# Side-chain replacements in a minibinder against Cas2

The target is the bacterial CRISPR-associated endoribonuclease Cas2.

Target sequence: MWLIALFDLPTDTPEARRAYTSFRKQLLKSGFKMLQYSVYARYCPSEEKAKVHHNRIQRVLPPDGEVRVMSLTDAQFAKMKIFHGKTRGAPERVPDQIEMF

Starting binder sequence: GELSEEEKKELAKFLKEEGEKTIEEVAEELRKRLKSEKALKELEEKAEDYREQVVGMAKSIDEGKFNNPELARSMLRDMLNNIRRVLAEQ

Co-folded model of the target and the binder:
Amino acid sequence: MWLIALFDLPTDTPEARRAYTSFRKQLLKSGFKMLQYSVYARYCPSEEKAKVHHNRIQRVLPPDGEVRVMSLTDAQFAKMKIFHGKTRGAPERVPDQIEMF
Amino acid sequence: GELSEEEKKELAKFLKEEGEKTIEEVAEELRKRLKSEKALKELEEKAEDYREQVVGMAKSIDEGKFNNPELARSMLRDMLNNIRRVLAEQ
């Protein structure tokens, strides 16, 4: 099961920027990874783990903006199509020590 | 394209074995460098969390529920790179 967090948070004041940074840090601490700007995903091995992270996001909500959280099954997440622009470089390559994938 | 059943098992095996090995190697190096008991506990909790994610993804691939090798490699690469960054931030 995958949790996807999508957020649209203001950054127009110093306070808003601090709240933005704090929320991103909390997601990273919770094992979320950036798929793209303002879109973060975490793998959850069970629904119980997904509930833990749902509740953690709720506790750390910023004062302004929107945060959307959705759950995807492994099959649904695996159907994600990744399209690259024609001017993009080589396909994603891992550092030498993980090239075994 | 879709992976064959044998290819799924091979990917799941590599993901689990090499992912766990790399996580443990980085965690051991950080243990040697960390002096705070609190920081060591936080490292151990992070390493265990990544281990659960890697094992869970490997199981999903083996069961045919997650049949996207590019995405699986990308997510594992990001997990391992995050662990390495903790090592580099000392």

All structures and binding outcomes here are computed predictions, not experimental measurements.

## 1. Mutant E52D/M79D

Aspartate replaces the binder's Glu52 in helix 2 and Met79 in helix 3. The starting design has no reliably modelled binding position, so their contacts are unknown. Predicted binding is reduced. The mutant cannot be placed reliably either, leaving the loss unexplained.

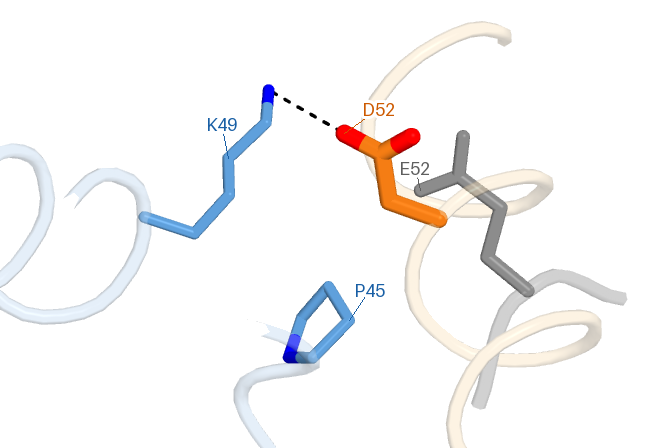
E52D near target Pro45 and Lys49, with the old side chain gray, the new one orange and target residues blue. Each close-up shows one of several predicted models, with close polar atoms joined by dashes; only those that persist from model to model count as bonds in the text.

## 2. Mutant L15S/E18A

Both replacements shorten side chains of unknown contacts in binder helix 1. The mutant ranks worse than the starting design. Its placement remains uncertain, so no contact accounts for this.

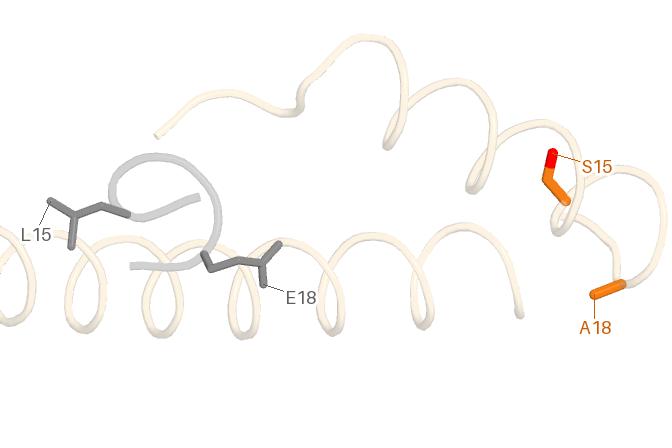
L15S and E18A, with the old binder laid onto the new pose and no target residue close enough to draw.

## 3. Mutant S60H/R73I/M79E

Binder Ser60 lies in helix 2, and Arg73 and Met79 in helix 3, all without assignable partners. Predicted affinity decreases. Again no dependable complex offers a reason, and the starting design remains the parent sequence.

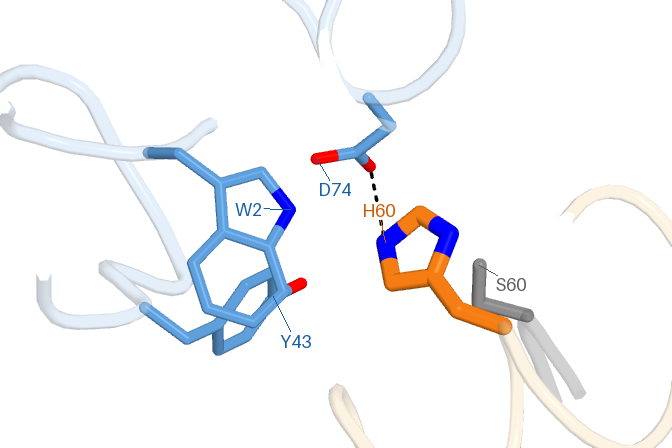
S60H near target Trp2, Tyr43 and Asp74, with the old binder laid onto the new pose.

## 4. Mutant F66M

Methionine replaces Phe66, whose contacts are unknown, in the loop between binder helices 2 and 3. Predicted binding is improved, and F66M enters the parent sequence. The binder now takes a defined position, with Met66 grazing target Trp2 and Ala78. A flexible chain may fit here more easily than a rigid ring, though such light contact explains little.

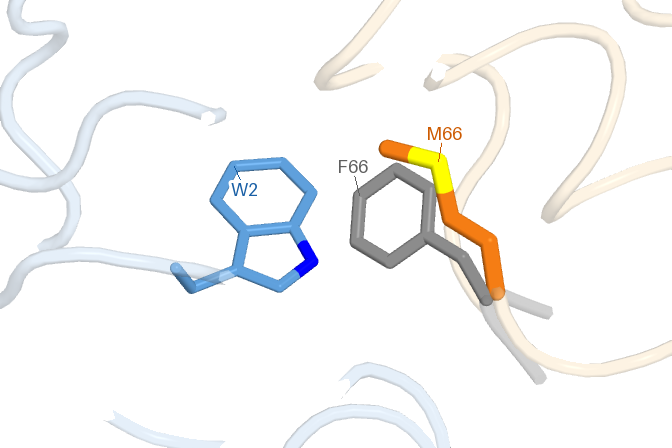
F66M beside target Trp2, with the old binder laid onto the new pose.

## 5. Mutant D49N/E52K/D78N

These replacements alter the binder's salt bridges. In helix 2, Asp49 pairs with target Arg42 and Lys49, and Glu52 with that same lysine; in helix 3, Asp78 pairs with target Lys33. The mutant ranks far worse and loses its defined position. Neutralizing two acids and reversing the third probably spoils the match to this basic surface, though their separate shares are unknown.

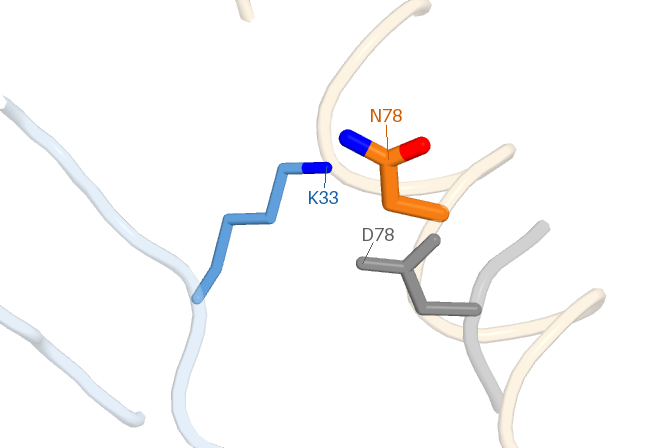
D78N beside target Lys33, with the mutant laid onto the parent's pose.

## 6. Mutant M57V

Binder Met57, in helix 2, rests against target Trp2 and Tyr43. Valine here is predicted to weaken binding, and the complex becomes uncertain. In this parent sequence, the shorter side chain may reach the aromatic pair less well.

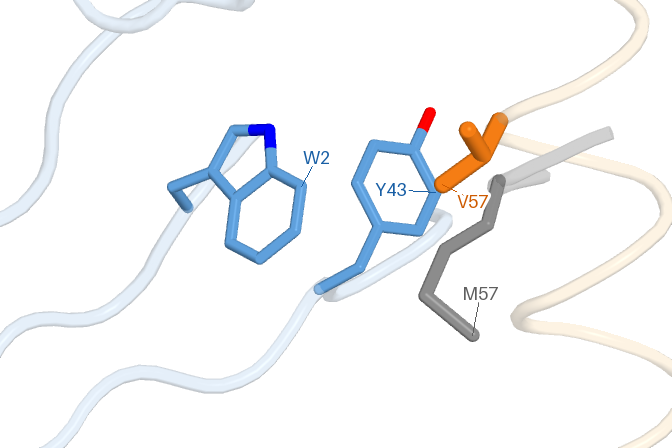
M57V beside target Trp2 and Tyr43.

## 7. Mutant K46I/Y50R

In binder helix 2, Lys46 brushes target Lys29, and Tyr50 hydrogen-bonds to that residue's backbone. Predicted affinity increases greatly, and both replacements are kept.

Ile46 lies against target Lys29, while Arg50 bonds to the backbone of target Leu28 and Lys29. The binder shifts, adding a salt bridge from Glu42 to target Lys29 and seating Met75 on target Ala41 and Val86 on target Leu28. Isoleucine plausibly removes charge repulsion, and arginine suits the exposed carbonyls at a helix end, but neither is tested alone.

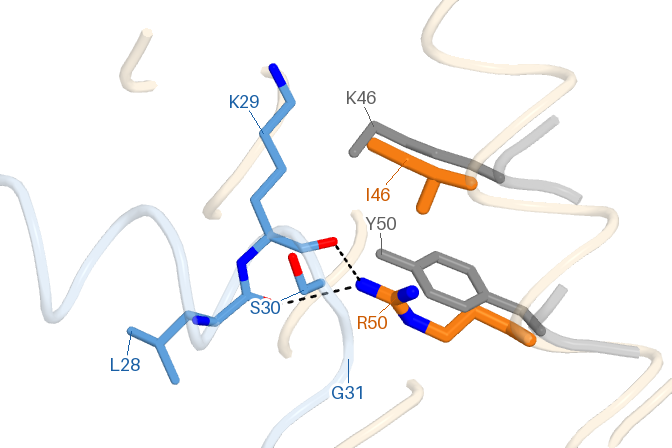
K46I and Y50R with target Leu28, Lys29, Ser30 and Gly31.

## 8. Mutant R85W

Arg85, in binder helix 3, has no lasting target contact. With tryptophan, predicted binding is essentially unchanged, and the parent sequence stands. The new ring meets target Leu28, but binder Met75 leaves target Ala41, so gain and loss may cancel.

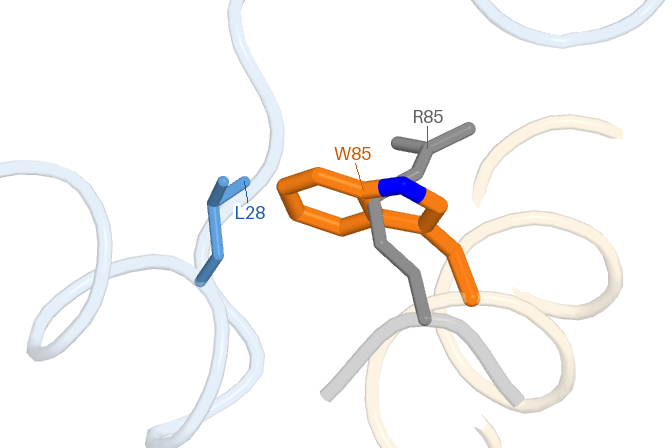
R85W beside target Leu28.

## 9. Mutant M57V/I61V/R85W

Two earlier replacements return alongside I61V in helix 2. Binder Met57 contacts target Trp2 and Tyr43, whereas Ile61 and Arg85 have no regular partner. This mutant ranks better and becomes the parent sequence.

Val57 retains both aromatic contacts, Val61 stays off the target, and Trp85 covers target Lys25 and Leu28. Binder Glu52 gains contact with target Pro45, and Gln53 hydrogen-bonds to the backbone of target Gly31 and Tyr43. Smaller side chains may let helix 2 settle more snugly. Since neither M57V nor R85W helps alone in earlier mutants, the benefit seems to depend on I61V or on the surrounding sequence.

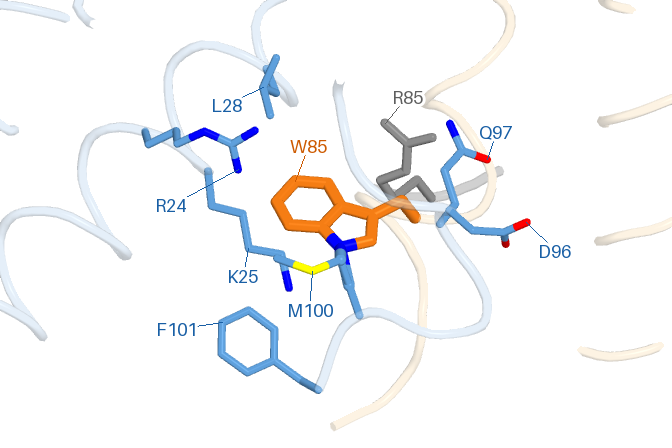
R85W among target residues including Arg24, Lys25, Leu28 and Phe101.

## 10. Mutant E52L/N68H/N81W

Binder Glu52 touches target Pro45 and pairs with target Lys49. Loop residue Asn68 contacts target Ala78 and bonds to its backbone, while Asn81 in helix 3 has no stable partner. Predicted binding is sharply reduced.

Leu52 only skims target Tyr43, His68 moves to target Ile82 and the Met80 backbone, and Trp81 finds no partner. The binder shifts, and its Arg50 and Met75 release target Leu28 and Phe77, respectively. New loop contacts apparently cannot offset these losses and the missing salt bridge.

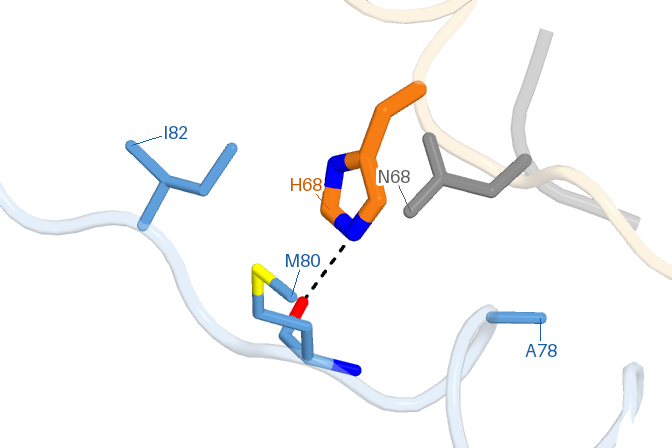
N68H with target Ala78, Met80 and Ile82.

## 11. Mutant E52Q/N67Y

Binder Glu52, the partner of target Pro45 and Lys49, becomes an amide, and loop residue Asn67, lightly touching target Ala78, becomes tyrosine. Predicted affinity decreases steeply. Gln52 scarcely reaches target Lys49, Tyr67 only grazes target Ala78 and Lys79, and binder Val86 leaves target Leu28, although other contacts form. The lost charge is a likely cause, but is not isolated.

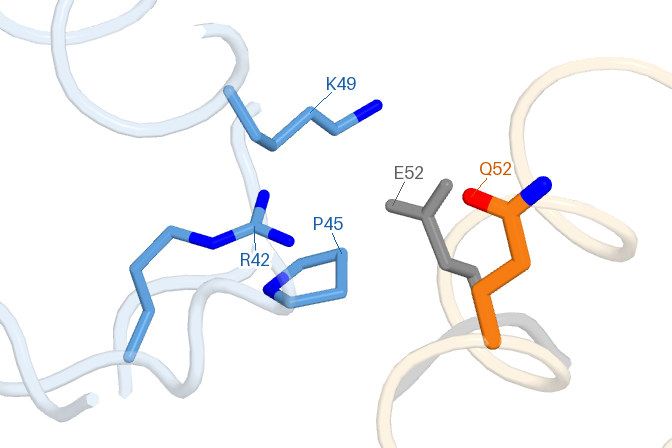
E52Q with target Arg42, Pro45 and Lys49.

## 12. Mutant D49F/N82R/W85R

Binder Asp49 bridges target Arg42 and Lys49. In helix 3, Asn82 brushes target Leu28 and Phe32, and Trp85 covers target Lys25 and Leu28. The mutant ranks far worse and has no settled position. Removing an acid and adding arginines near a basic surface probably trades attraction for repulsion.

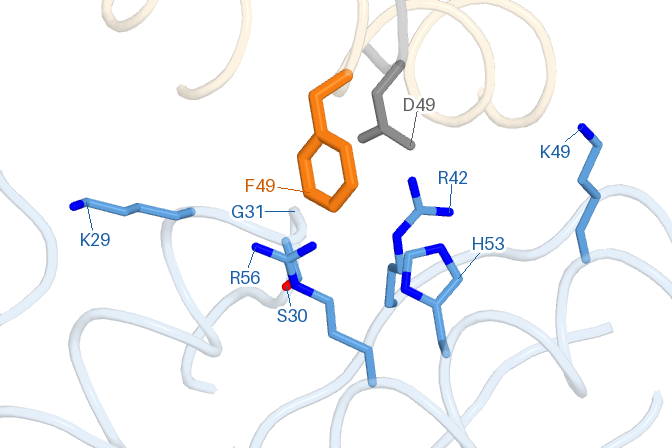
D49F among target residues including Arg42, Lys49 and His53.

## 13. Mutant Q53E/I83G

Binder Gln53 bonds to the backbone of target Gly31 and Tyr43 and lies against target Arg42 and Tyr43. Ile83, in helix 3, makes no persistent target contact. The pair is predicted to weaken binding greatly, and no reliable complex emerges. Glutamate lacks glutamine's hydrogen-bond donor, and glycine may destabilize the helix; either could be responsible.

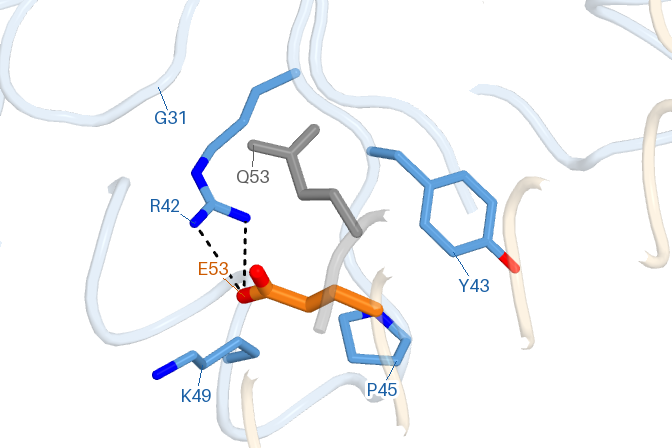
Q53E among target residues including Gly31, Arg42 and Tyr43.

## 14. Mutant L71F/N81R/V86I

In binder helix 3, Leu71 nestles against target Phe77 and Met80, Asn81 lacks a partner, and Val86 contacts target Leu28 and Lys29. Predicted binding is reduced.

Phe71 meets target Trp2, Lys33, Leu35 and Phe77, Arg81 reaches target Phe101 and the Glu99 backbone, and Ile86 keeps only target Lys29. The binder shifts, bringing its Arg50 near target Arg42 and loosening its loop from target Ala78. Repulsion and lost contacts may outweigh the added packing.

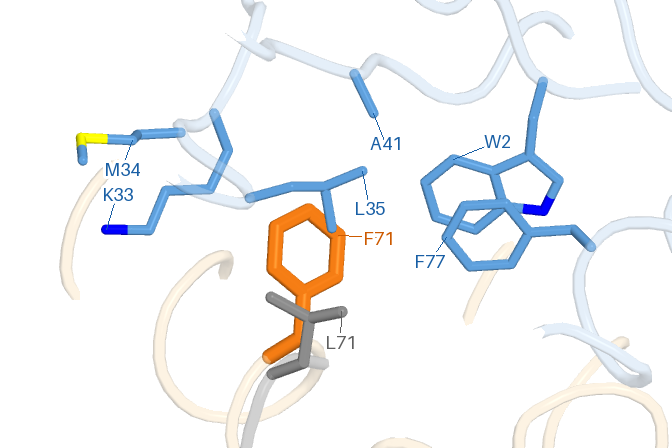
L71F near target Trp2, Lys33, Leu35 and Phe77, with the old binder laid onto the new pose.

## 15. Mutant V57M/K65R/N67K

Binder Val57 sits on target Trp2 and Tyr43. In the loop, Lys65 shares a backbone hydrogen bond with target Ala75, and Asn67 skims target Ala78. The mutant ranks far worse.

Met57 keeps the aromatic contacts, Arg65 forms a salt bridge with target Asp74, and Lys67 remains peripheral. However, the binder moves, its Gln53 loses its backbone bonds, and its Glu52 leaves target Pro45. This reverses gains of mutant 9, suggesting that methionine displaces helix 2 here, though the loop replacements may contribute.

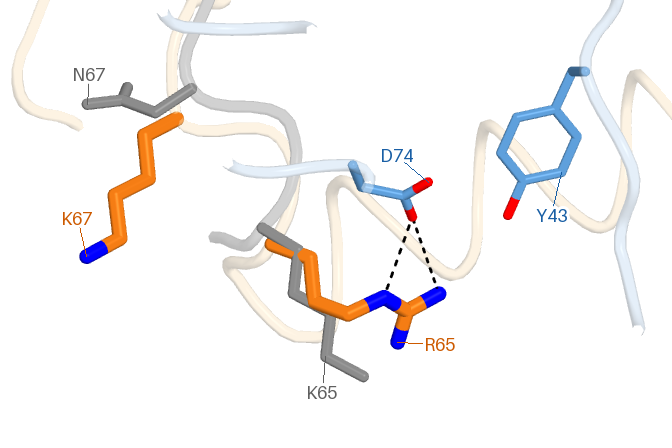
K65R and N67K with target Tyr43 and Asp74.

## 16. Mutant Q53W/G56L/Q90V

In binder helix 2, Gln53 bonds to the backbone of target Gly31 and Tyr43, and Gly56 just reaches that tyrosine. Terminal Gln90 has no lasting contact. Predicted affinity decreases greatly, and the binder's placement becomes uncertain. Bulk at positions 53 and 56 probably crowds target Tyr43, besides removing the amide's hydrogen bonds.

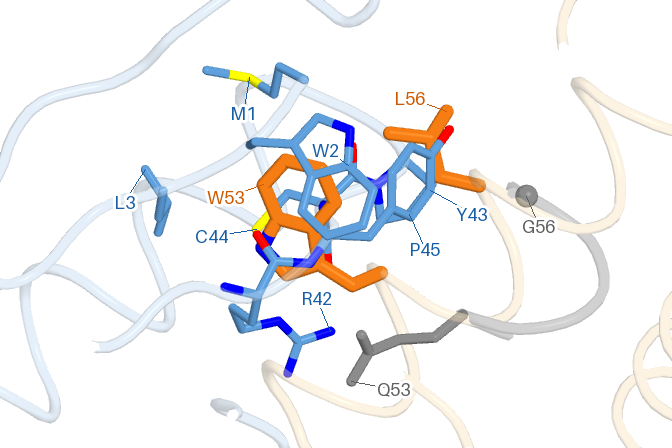
Q53W and G56L near target Trp2, Arg42, Tyr43 and Pro45, with the mutant laid onto the parent's pose.

## 17. Mutant E42L/M79Q/R84A

Glu42, in binder helix 2, pairs with target Lys29. In helix 3, Met79 grazes target Gly31 and Lys33, and Arg84 has no regular target partner. Predicted binding is much reduced. Leu42 and Ala84 make no lasting contact, and Gln79 only brushes target Gly31. The binder shifts, and its Arg50 and Val86 release target Leu28. The missing salt bridge may loosen this edge, though the other replacements could also disturb the fold.

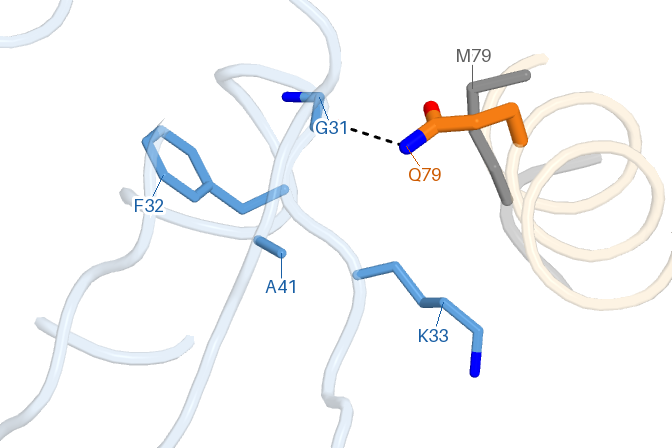
M79Q with target Gly31, Phe32, Lys33 and Ala41.

## What the predictions favor

The best design is mutant 9, which carries K46I, Y50R, M57V, I61V, F66M and R85W and ranks far better than the start.

Final binder sequence: GELSEEEKKELAKFLKEEGEKTIEEVAEELRKRLKSEKALKELEEIAEDRREQVVGVAKSVDEGKMNNPELARSMLRDMLNNIRWVLAEQ

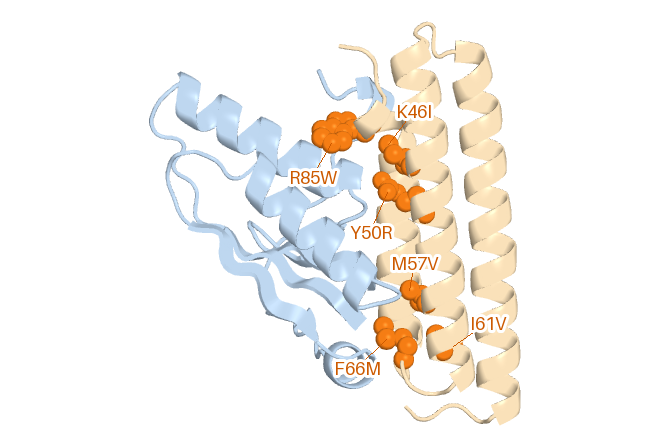
The final complex, with the target pale blue, the binder pale orange and side chains that differ from the start as orange spheres.

The predictions favor acids facing the target's basic residues: binder Glu42 at target Lys29, Asp49 at target Arg42 and Lys49, Glu52 at target Lys49, and Asp78 at target Lys33. They also favor hydrogen-bond donors for the target's exposed backbone, supplied by binder Arg50 and Gln53.

Nonpolar side chains complete the modelled interface. Binder Ile46, Trp85 and Val86 cover the target helix bearing Lys25, Leu28 and Lys29. Binder Val57 fits target Trp2 and Tyr43, although valine is favored only in the later sequence context. Binder Met66, Leu71 and Met75 gather around target Phe77, with methionine preferred to phenylalanine at 66.

Most replacements come in groups, so the cautions are inferences. The predictions argue against removing the interface acids, adding bulk at binder positions 53 and 56, putting glycine into helix 3, and gaining new contacts at the cost of existing hydrogen bonds to the target's backbone.